Tuning an antibody Fv against a helix-turn-helix protein

The target is an HTH cro/C1-type domain-containing protein, or possibly one domain of it, and the binder is an antibody Fv. All structures and outcomes here are model-based predictions, and none has been checked by experiment.

Target sequence: MYHRIRDLREDKDLNQEQLAKLLNISQTTYSRYESGKLDIPTQSLIKLADFYSTSVDYLLNLTDHQKPYPRN

Starting design: VH: DVQLQESGPSLVKPSQTLSLTCSVTGDRIRYMKFSWIRKFPGNRLEYMGYVFFDDDTNYNPSLKSRISITRDTSKNQYYLDLNSVTTEDTATYYCANLADGYWGQGTLVTVSA VL: DIVLTQSPATLSVTPGNSVSLSCRASQSVSNRLHWYQQKSHESPRLLIKYASKRESGIPSRFRGRGRGTRFRLSINSVETEDFGMYFCQQRNPNSVTFGGGTKLEIK

In silico complex, binder last:
């Protein structure tokens, strides 16, 4: 279960189907990403980090620093 | 930074369609939900609905037969159409992104013969 | 339908005193309850998200608390700029409702 990804989605008032459309995937696939039943592809993590203006590390609970790192 | 501004007529006759435009400027607005909210003369706020990416919409059930919310992403404009208005639709109309707390200044629309 | 009931409808206070505003939901909204201030001729201003999280730039004299069906907004040492309407709001992806408001006015 990726609690931080779910919490960010809910903070933007989005349901799973709306997030799935943003990633161009099915809602079922997104639900499996968010629950941890399916590994999230790297490209999907990058899109989510960009959408939420945060880092992949933050999404994966590897840091509490929400602001994104500088990127090249 | 997101700025919203409502525009449209201030006076509409009963039975006509009320049509308003929300013009949006700012960064990262493509995937924001834009909602319409109205405030009646008695200070009661009513959520009307939203439009989202890919023309995904949600409407307040009490308005569902009369309301349409649409967008033109090339102009960053979001539209409210409310059909068959009565004097009870007199209100100040706001467009907003509720999740991040961005609101337009509001526009008063009076429905009167 | 989730109904939000705010009380009192009007609250008169002398600046410097503290007040507490109530919002009650007809069914649990967990912590998804938000507070707005609206002054005359202005747009609503978001004060508190998720019952207790102050938005950036909101003075610390504004404090929210509650969970489930009962929520309160406290204003410690009311300042003259605080007078106006206060609304609670619940929202989720499928539903948004507002309370009827509390008017905070000078005594």
């Amino acid at each position: 279960m990726y609690h931080r990804i779910r919490d960010l989605r809910e903070d933007k008032d989005l349901n799973q189907e709306q997030l799935a459309k943003l990633l161009n995937i099915s809602q079922t696939t997104y639900s499996r990403y968010e629950s941890g039943k399916l590994d999230i592809p790297t490209q999907s993590l990058i899109k989510l980090a960009d959408f939420y203006s945060t880092s992949v590390d933050y999404l994966l609970n590897l840091t509490d620093h929400q602001k994104p790192y500088p990127r090249n | 930074d997101v700025q919203l501004q409502e525009s449209g007529p201030s006076l509409v006759k009963p039975s006509q369609t009320l049509s308003l435009t929300c013009s949006v400027t700012g960064d990262r607005i493509r995937y924001m939900k834009f909602s319409w909210i109205r405030k009646f003369p008695g200070n009661r706020l009513e959520y009307m609905g939203y439009v989202f990416f890919d023309d995904d919409t949600n409407y307040n059930p009490s308005l569902k037969s009369r309301i349409s919310i649409t967008r033109d992403t090339s102009k960053n404009q979001y539209y409210l159409d409310l059909n068959s208005v009565t004097t009870e639709d007199t209100a100040t109309y706001y467009c907003a992104n509720l999740a991040d707390g961005y609101w337009g200044q509001g526009t008063l629309v009076t429905v009167s013969a | 339908d989730i109904v939000l009931t705010q009380s009192p409808a009007t609250l008169s206070v002398t600046p410097g005193n503290s007040v507490s505003l109530s919002c009650r939901a007809s069914q649990s909204v967990s912590n998804r309850l938000h507070w707005y201030q609206q002054k005359s001729h202005e747009s609503p201003r978001l004060l508190i998200k998720y019952a207790s999280k102050r938005e950036s730039g909101i003075p610390s004299r504004f404090r929210g608390r509650g969970r489930g069906t009962r929520f309160r907004l406290s204003i410690n040492s009311v300042e003259t700029e605080d007078f106006g309407m206060y609304f609670c709001q619940q929202r989720n992806p499928n539903s948004v409702t507002f309370g009827g408001g509390t008017k905070l006015e000078i005594k």

Binder residues carry H: or L: for the heavy or light chain, and target residues have no prefix. Numbering is sequential along each chain, not by an antibody scheme.

The starting design sits over the target loop D13, L14 and N15 and its flanking helices. On the light chain, L:R32 and L:R91 form salt bridges with D13, L:K49 pairs with D11, and L:P93 rests against L14 and N15. In CDR-H3, H:A99 lies against K12 while H:D100 pairs with its charge. H:K33 hydrogen bonds to the D13 backbone and to Q18, which also bonds with H:Y50 and H:D56. The rings of H:Y31, H:F52 and H:F53 cover a patch made of L14, Q18, K21, L22 and F51, and H:R28 reaches S53 and the backbone of D50 and F51.

Each design is built from and compared with the parent sequence, meaning the best one so far.

1. H:F52Y/H:D56Y/H:D100W is predicted to be strongly damaging. In the parent sequence, H:F52 lies against L14 and Q18, H:D56 hydrogen bonds to Q18, and H:D100 pairs with K12. The variant cannot be placed reliably on the target. Replacing two small acids with bulky rings may cause crowding as well as removing charge, but no single change can be blamed.

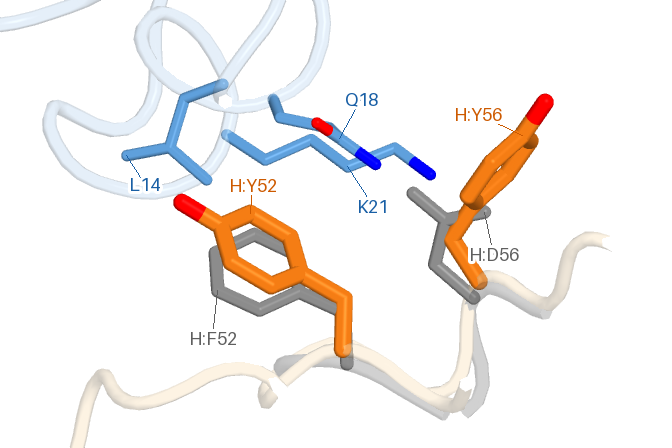
H:F52Y and H:D56Y laid onto the earlier pose near L14, Q18 and K21, with old side chains gray, new ones orange and target residues blue. Each close-up shows one of several predicted models, with close polar atoms joined by dashes; the text counts only contacts that most of the models share.

2. H:G101N is computed to be favorable. Neither residue at this CDR-H3 position keeps in contact with the target. Elsewhere, H:D54 gains a salt bridge with K21 and L:K49 loses its bridge with D11. Asparagine is less flexible than glycine and might steady the loop, though the contacts do not establish this. The change joins the parent sequence.

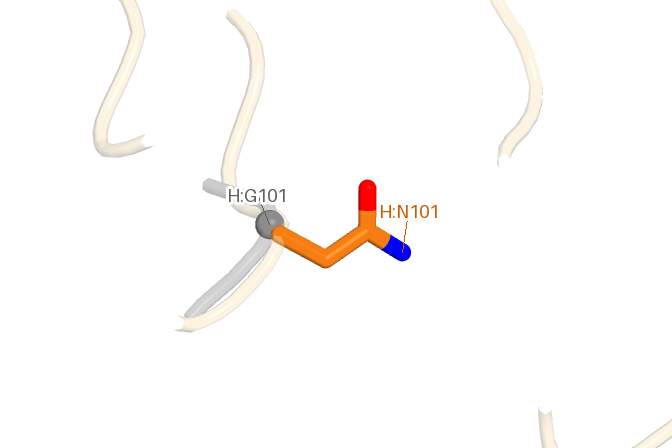
H:G101N, with no target residue near enough to draw.

3. H:R28N/H:Y50N is expected to reduce affinity. In the parent sequence, H:R28 of CDR-H1 bonds with D50 and S53, and H:Y50 of CDR-H2 hydrogen bonds to Q18. Neither asparagine holds a contact, probably because it is too short. H:K33 also lets go of L14 and Q18, and the H:D54 bridge to K21 disappears. Both changes are dropped.

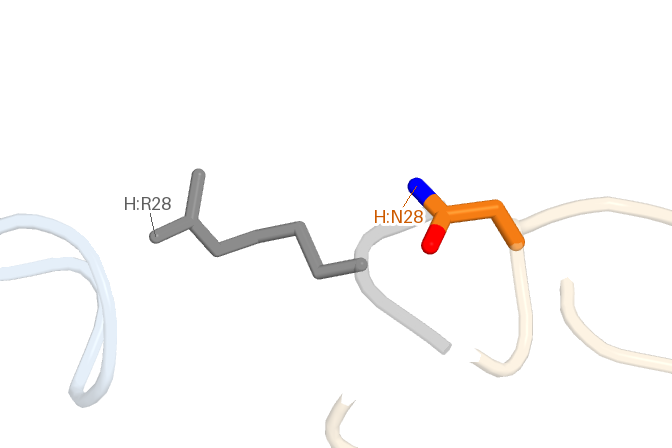
H:R28N, with the old binder laid onto the new pose and no target residue in range.

4. H:K33V/L:P93Y is computed to be highly unfavorable. H:K33 in CDR-H1 normally spans the D13 backbone, L14 and Q18, while L:P93 in CDR-L3 fits against D13, L14 and N15. No dependable pose emerges for the variant. Valine lacks lysine's reach and hydrogen-bonding tip, and tyrosine may be too large beside the target loop, so either could be responsible.

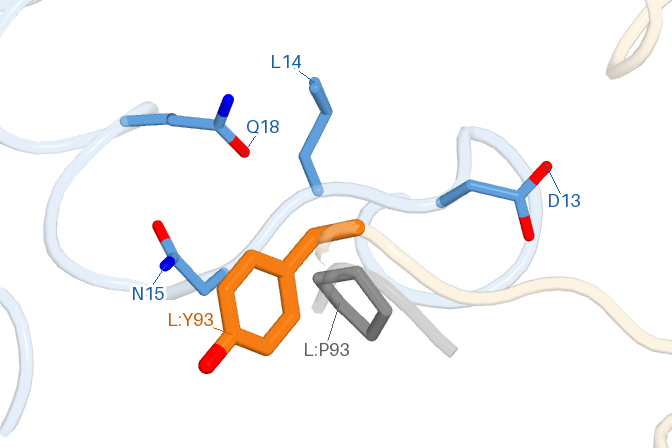
L:P93Y beside target residues D13, L14, N15 and Q18.

5. H:L98K/L:P93M is expected to reduce affinity sharply. H:L98 in CDR-H3 only grazes D13 in the parent sequence, whereas L:P93 sits against the loop. A lysine near an aspartate sounds attractive, but the variant's placement is too uncertain to show any pairing. The cost could come from losing proline's shape or from putting a charge in a leucine's place.

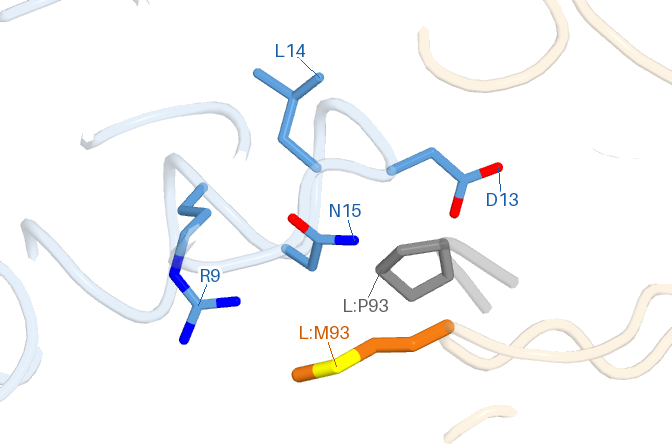
L:P93M with target residues R9, D13, L14 and N15.

6. L:P93N is predicted to be damaging. Asparagine still touches L14 and N15 but gives up proline's packing against D13. Because this change comes alone, it shows a preference at this position. A plausible reason is that the compact, rigid ring shapes CDR-L3 to fit the target loop, which would also agree with the tyrosine and methionine designs.

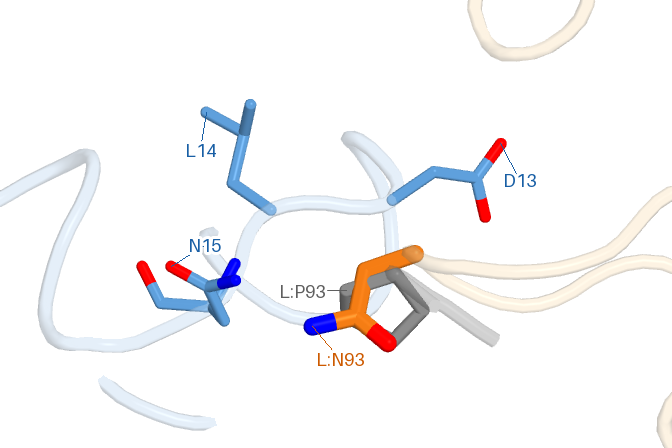
L:P93N next to target residues D13, L14 and N15.

7. H:R28T/H:K33S is computed to be very unfavorable. These long, basic CDR-H1 side chains serve different areas: H:R28 reaches D50 and S53, and H:K33 reaches D13, L14 and Q18. With short hydroxyl side chains in their place, the complex has no trustworthy pose. Lost reach and charge are likely causes, though the two changes cannot be separated.

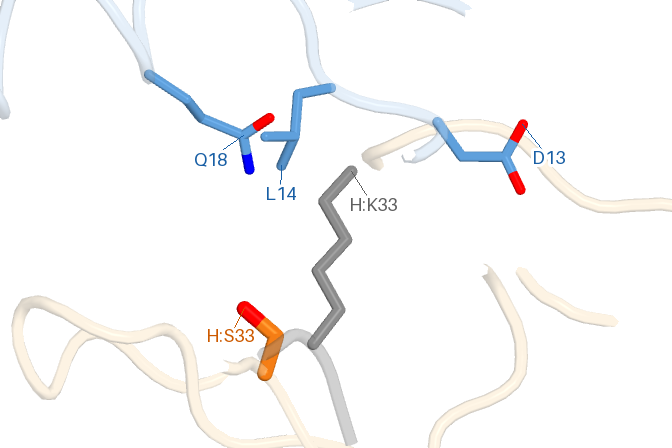
H:K33S with target residues D13, L14 and Q18.

8. H:A99G is expected to reduce affinity. This CDR-H3 alanine nestles against K12 and D13, while glycine only brushes them and D11. L:R91 also stops packing against D13, and H:D54 loses K21. New polar contacts appear, including salt bridges from H:K33 to D13 and H:D56 to K21, but they do not compensate. The methyl group seems to provide a close fit, loop stiffness or both, and alanine stays.

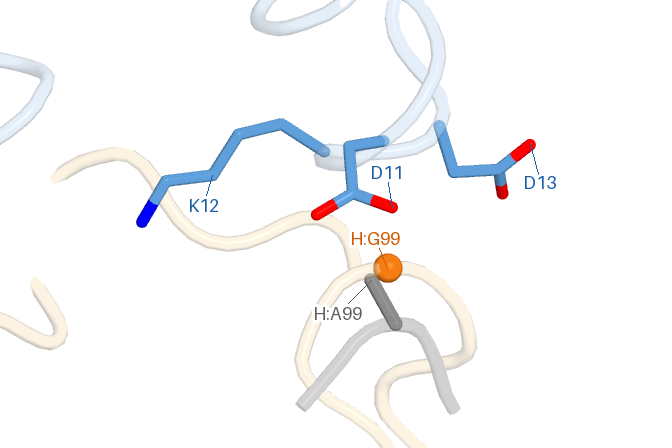
H:A99G beside target residues D11, K12 and D13.

9. H:Y31W/H:K33V/H:F52S is predicted to be severely damaging. In the parent sequence, H:Y31 covers L22 and F51, and both H:K33 and H:F52 meet L14 and Q18. The variant finds no reliable position. Enlarging one ring, removing another and shortening the lysine probably disrupts the fit over this patch. Every design so far that replaces H:K33 fares very poorly, although each includes other changes.

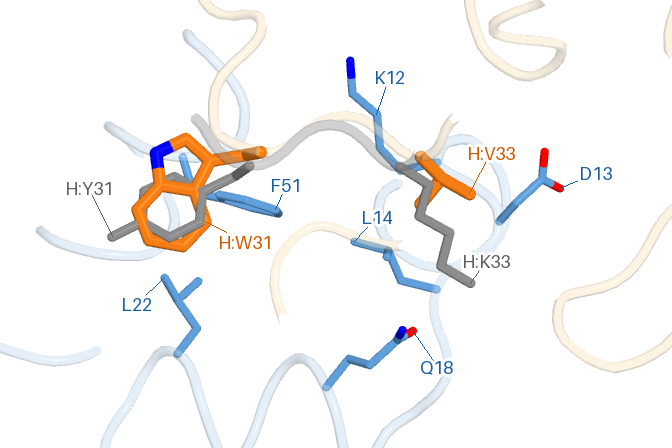
H:K33V and H:Y31W among target residues K12, D13, L14, Q18, L22 and F51.

10. H:D56E/L:Y50N is expected to enhance affinity. The CDR-H2 glutamate keeps aspartate's hydrogen bond to Q18, lies against that residue and adds a salt bridge with K21. Its extra methylene probably makes both partners easier to reach at once. In CDR-L2, L:N50 preserves the hydrogen bond tyrosine makes to D11, while L:R32 gains packing against E10 and a bridge to D11. Either change may contribute, and both are carried forward.

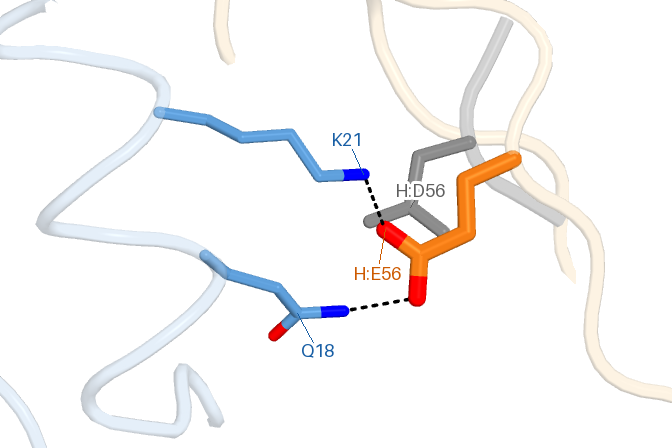
H:D56E with target residues Q18 and K21.

11. H:Y50F is computed to be unfavorable. Removing just the hydroxyl erases the hydrogen bond to Q18 and leaves the ring scarcely in contact. New packing between H:R28 and S53 does not make up for it. Together with design 3, this suggests that the position needs a polar group held far enough out to meet Q18.

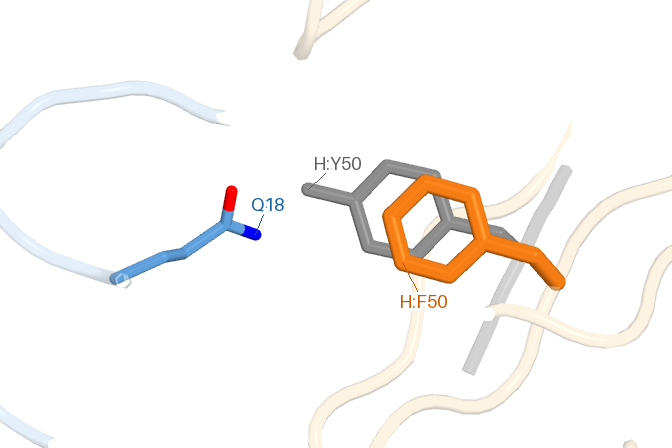
H:Y50F next to target residue Q18.

12. H:F53K/H:D54Y is expected to reduce affinity greatly. In CDR-H2, H:F53 lies across K21 and L22, but lysine there only skims L22. Tyrosine at H:54 does lean on K21, which the aspartate hardly reaches in the parent sequence. H:R30 and H:Y31 gain bonds to D50, while H:Y31 leaves L22 and L:N50 loses its bond to D11. The likeliest reading is that hydrophobic cover over L22 is worth more than these gains.

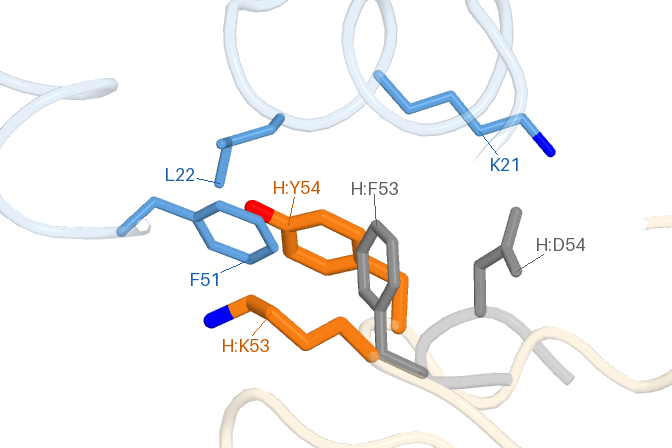
H:F53K and H:D54Y near target residues K21, L22 and F51.

13. H:E56D/H:N101D/L:E55V is predicted to be damaging. Returning to aspartate at H:56 keeps the Q18 hydrogen bond but gives up the Q18 packing and the K21 bridge. H:R28 also loses its bonds to D50. The other changes, in CDR-H3 and CDR-L2, have no lasting target contact before or after. This supports the value of glutamate, although indirect effects remain possible.

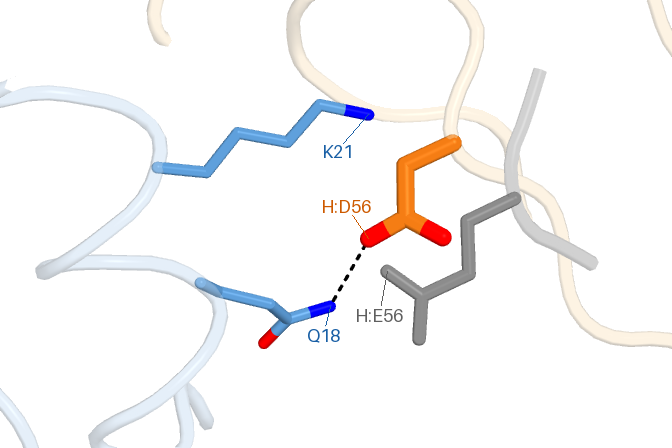
H:E56D with target residues Q18 and K21.

14. H:E56N/L:R32W is computed to be strongly unfavorable. Asparagine at H:56 retains only the hydrogen bond to Q18. In CDR-L1, L:R32 pairs with E10 and D11 in the parent sequence, whereas tryptophan makes just glancing contact with E10. Hydrogen bonds from H:K33 to Q18 and L:N50 to D11 vanish too. Losing complementary charges on both chains probably explains the size of the drop.

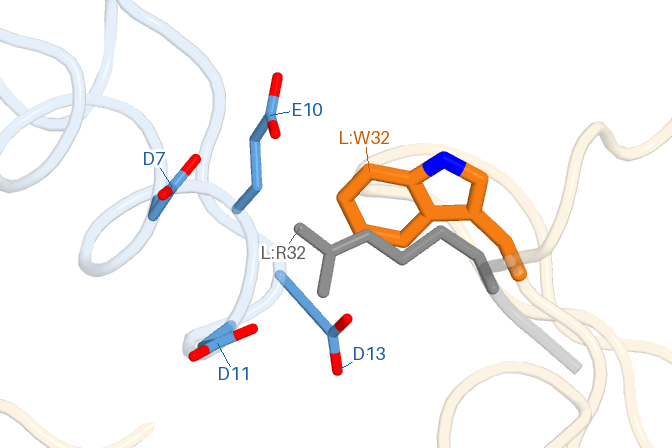
L:R32W near target residues D7, E10, D11 and D13.

15. H:M32K/H:F34W/L:N92K is predicted to be advantageous. None of the original residues, in CDR-H1 and CDR-L3, holds a target contact, and neither does H:W34 or L:K92. H:K32 comes close to K12, a like charge that would ordinarily repel it. Elsewhere, H:F52 extends its packing to L22 and H:R28 loses its bonds to D50. The contacts do not clearly explain the gain. All three changes are kept.

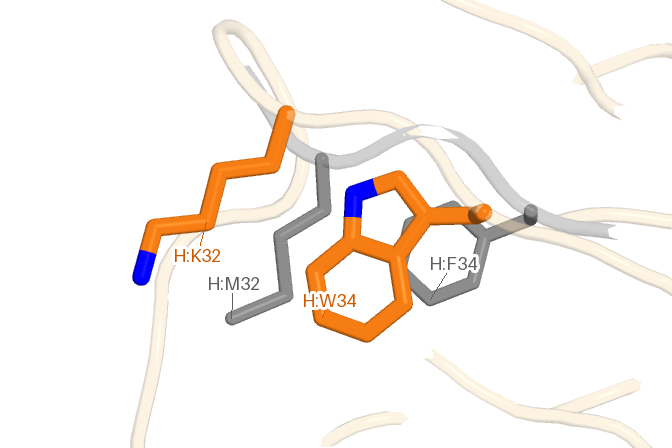
H:M32K and H:F34W, with no target residue close enough to be drawn.

Design 15 is the best overall, carrying H:M32K/H:F34W/H:D56E/H:G101N and L:Y50N/L:N92K. It is computed to be far more favorable than the starting design, with moderate confidence in its predicted interface.

Final design: VH: DVQLQESGPSLVKPSQTLSLTCSVTGDRIRYKKWSWIRKFPGNRLEYMGYVFFDDETNYNPSLKSRISITRDTSKNQYYLDLNSVTTEDTATYYCANLADNYWGQGTLVTVSA VL: DIVLTQSPATLSVTPGNSVSLSCRASQSVSNRLHWYQQKSHESPRLLIKNASKRESGIPSRFRGRGRGTRFRLSINSVETEDFGMYFCQQRKPNSVTFGGGTKLEIK

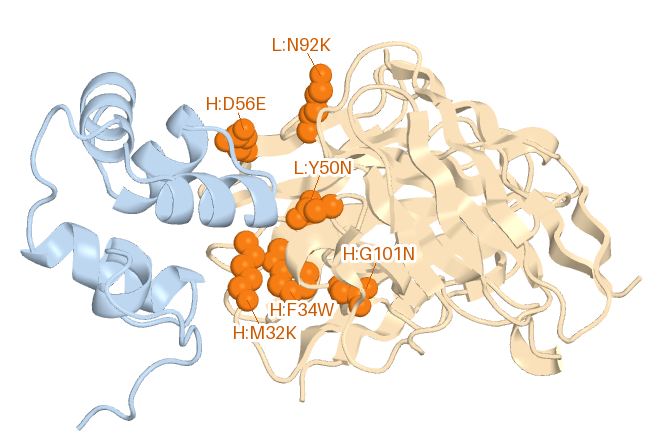
The whole final complex, with the target pale blue, the binder pale orange and side chains that differ from the start as orange spheres.

The predictions favor a binder that fits closely around the D13 to N15 loop and matches the charges on either side. The acidic E10, D11 and D13 suit arginines at L:32 and L:91. The basic K12 and K21 suit acids at H:100 and H:56, where glutamate appears preferable. Q18 calls for hydrogen-bond partners with enough reach, supplied by H:K33, H:Y50 and H:E56. The surface around L14 and L22 suits aromatic rings at H:31, H:52 and H:53.

The clearest evidence, from single changes, favors proline at L:93, alanine at H:99, tyrosine at H:50 and, away from direct contact, asparagine over glycine at H:101. The combined changes argue less directly against shortening H:K33, putting a charge at H:53, or trading salt-bridging residues for bulky rings. The predictions favor keeping that core intact while exploring modest extensions of existing contacts and nearby positions that do not touch the target.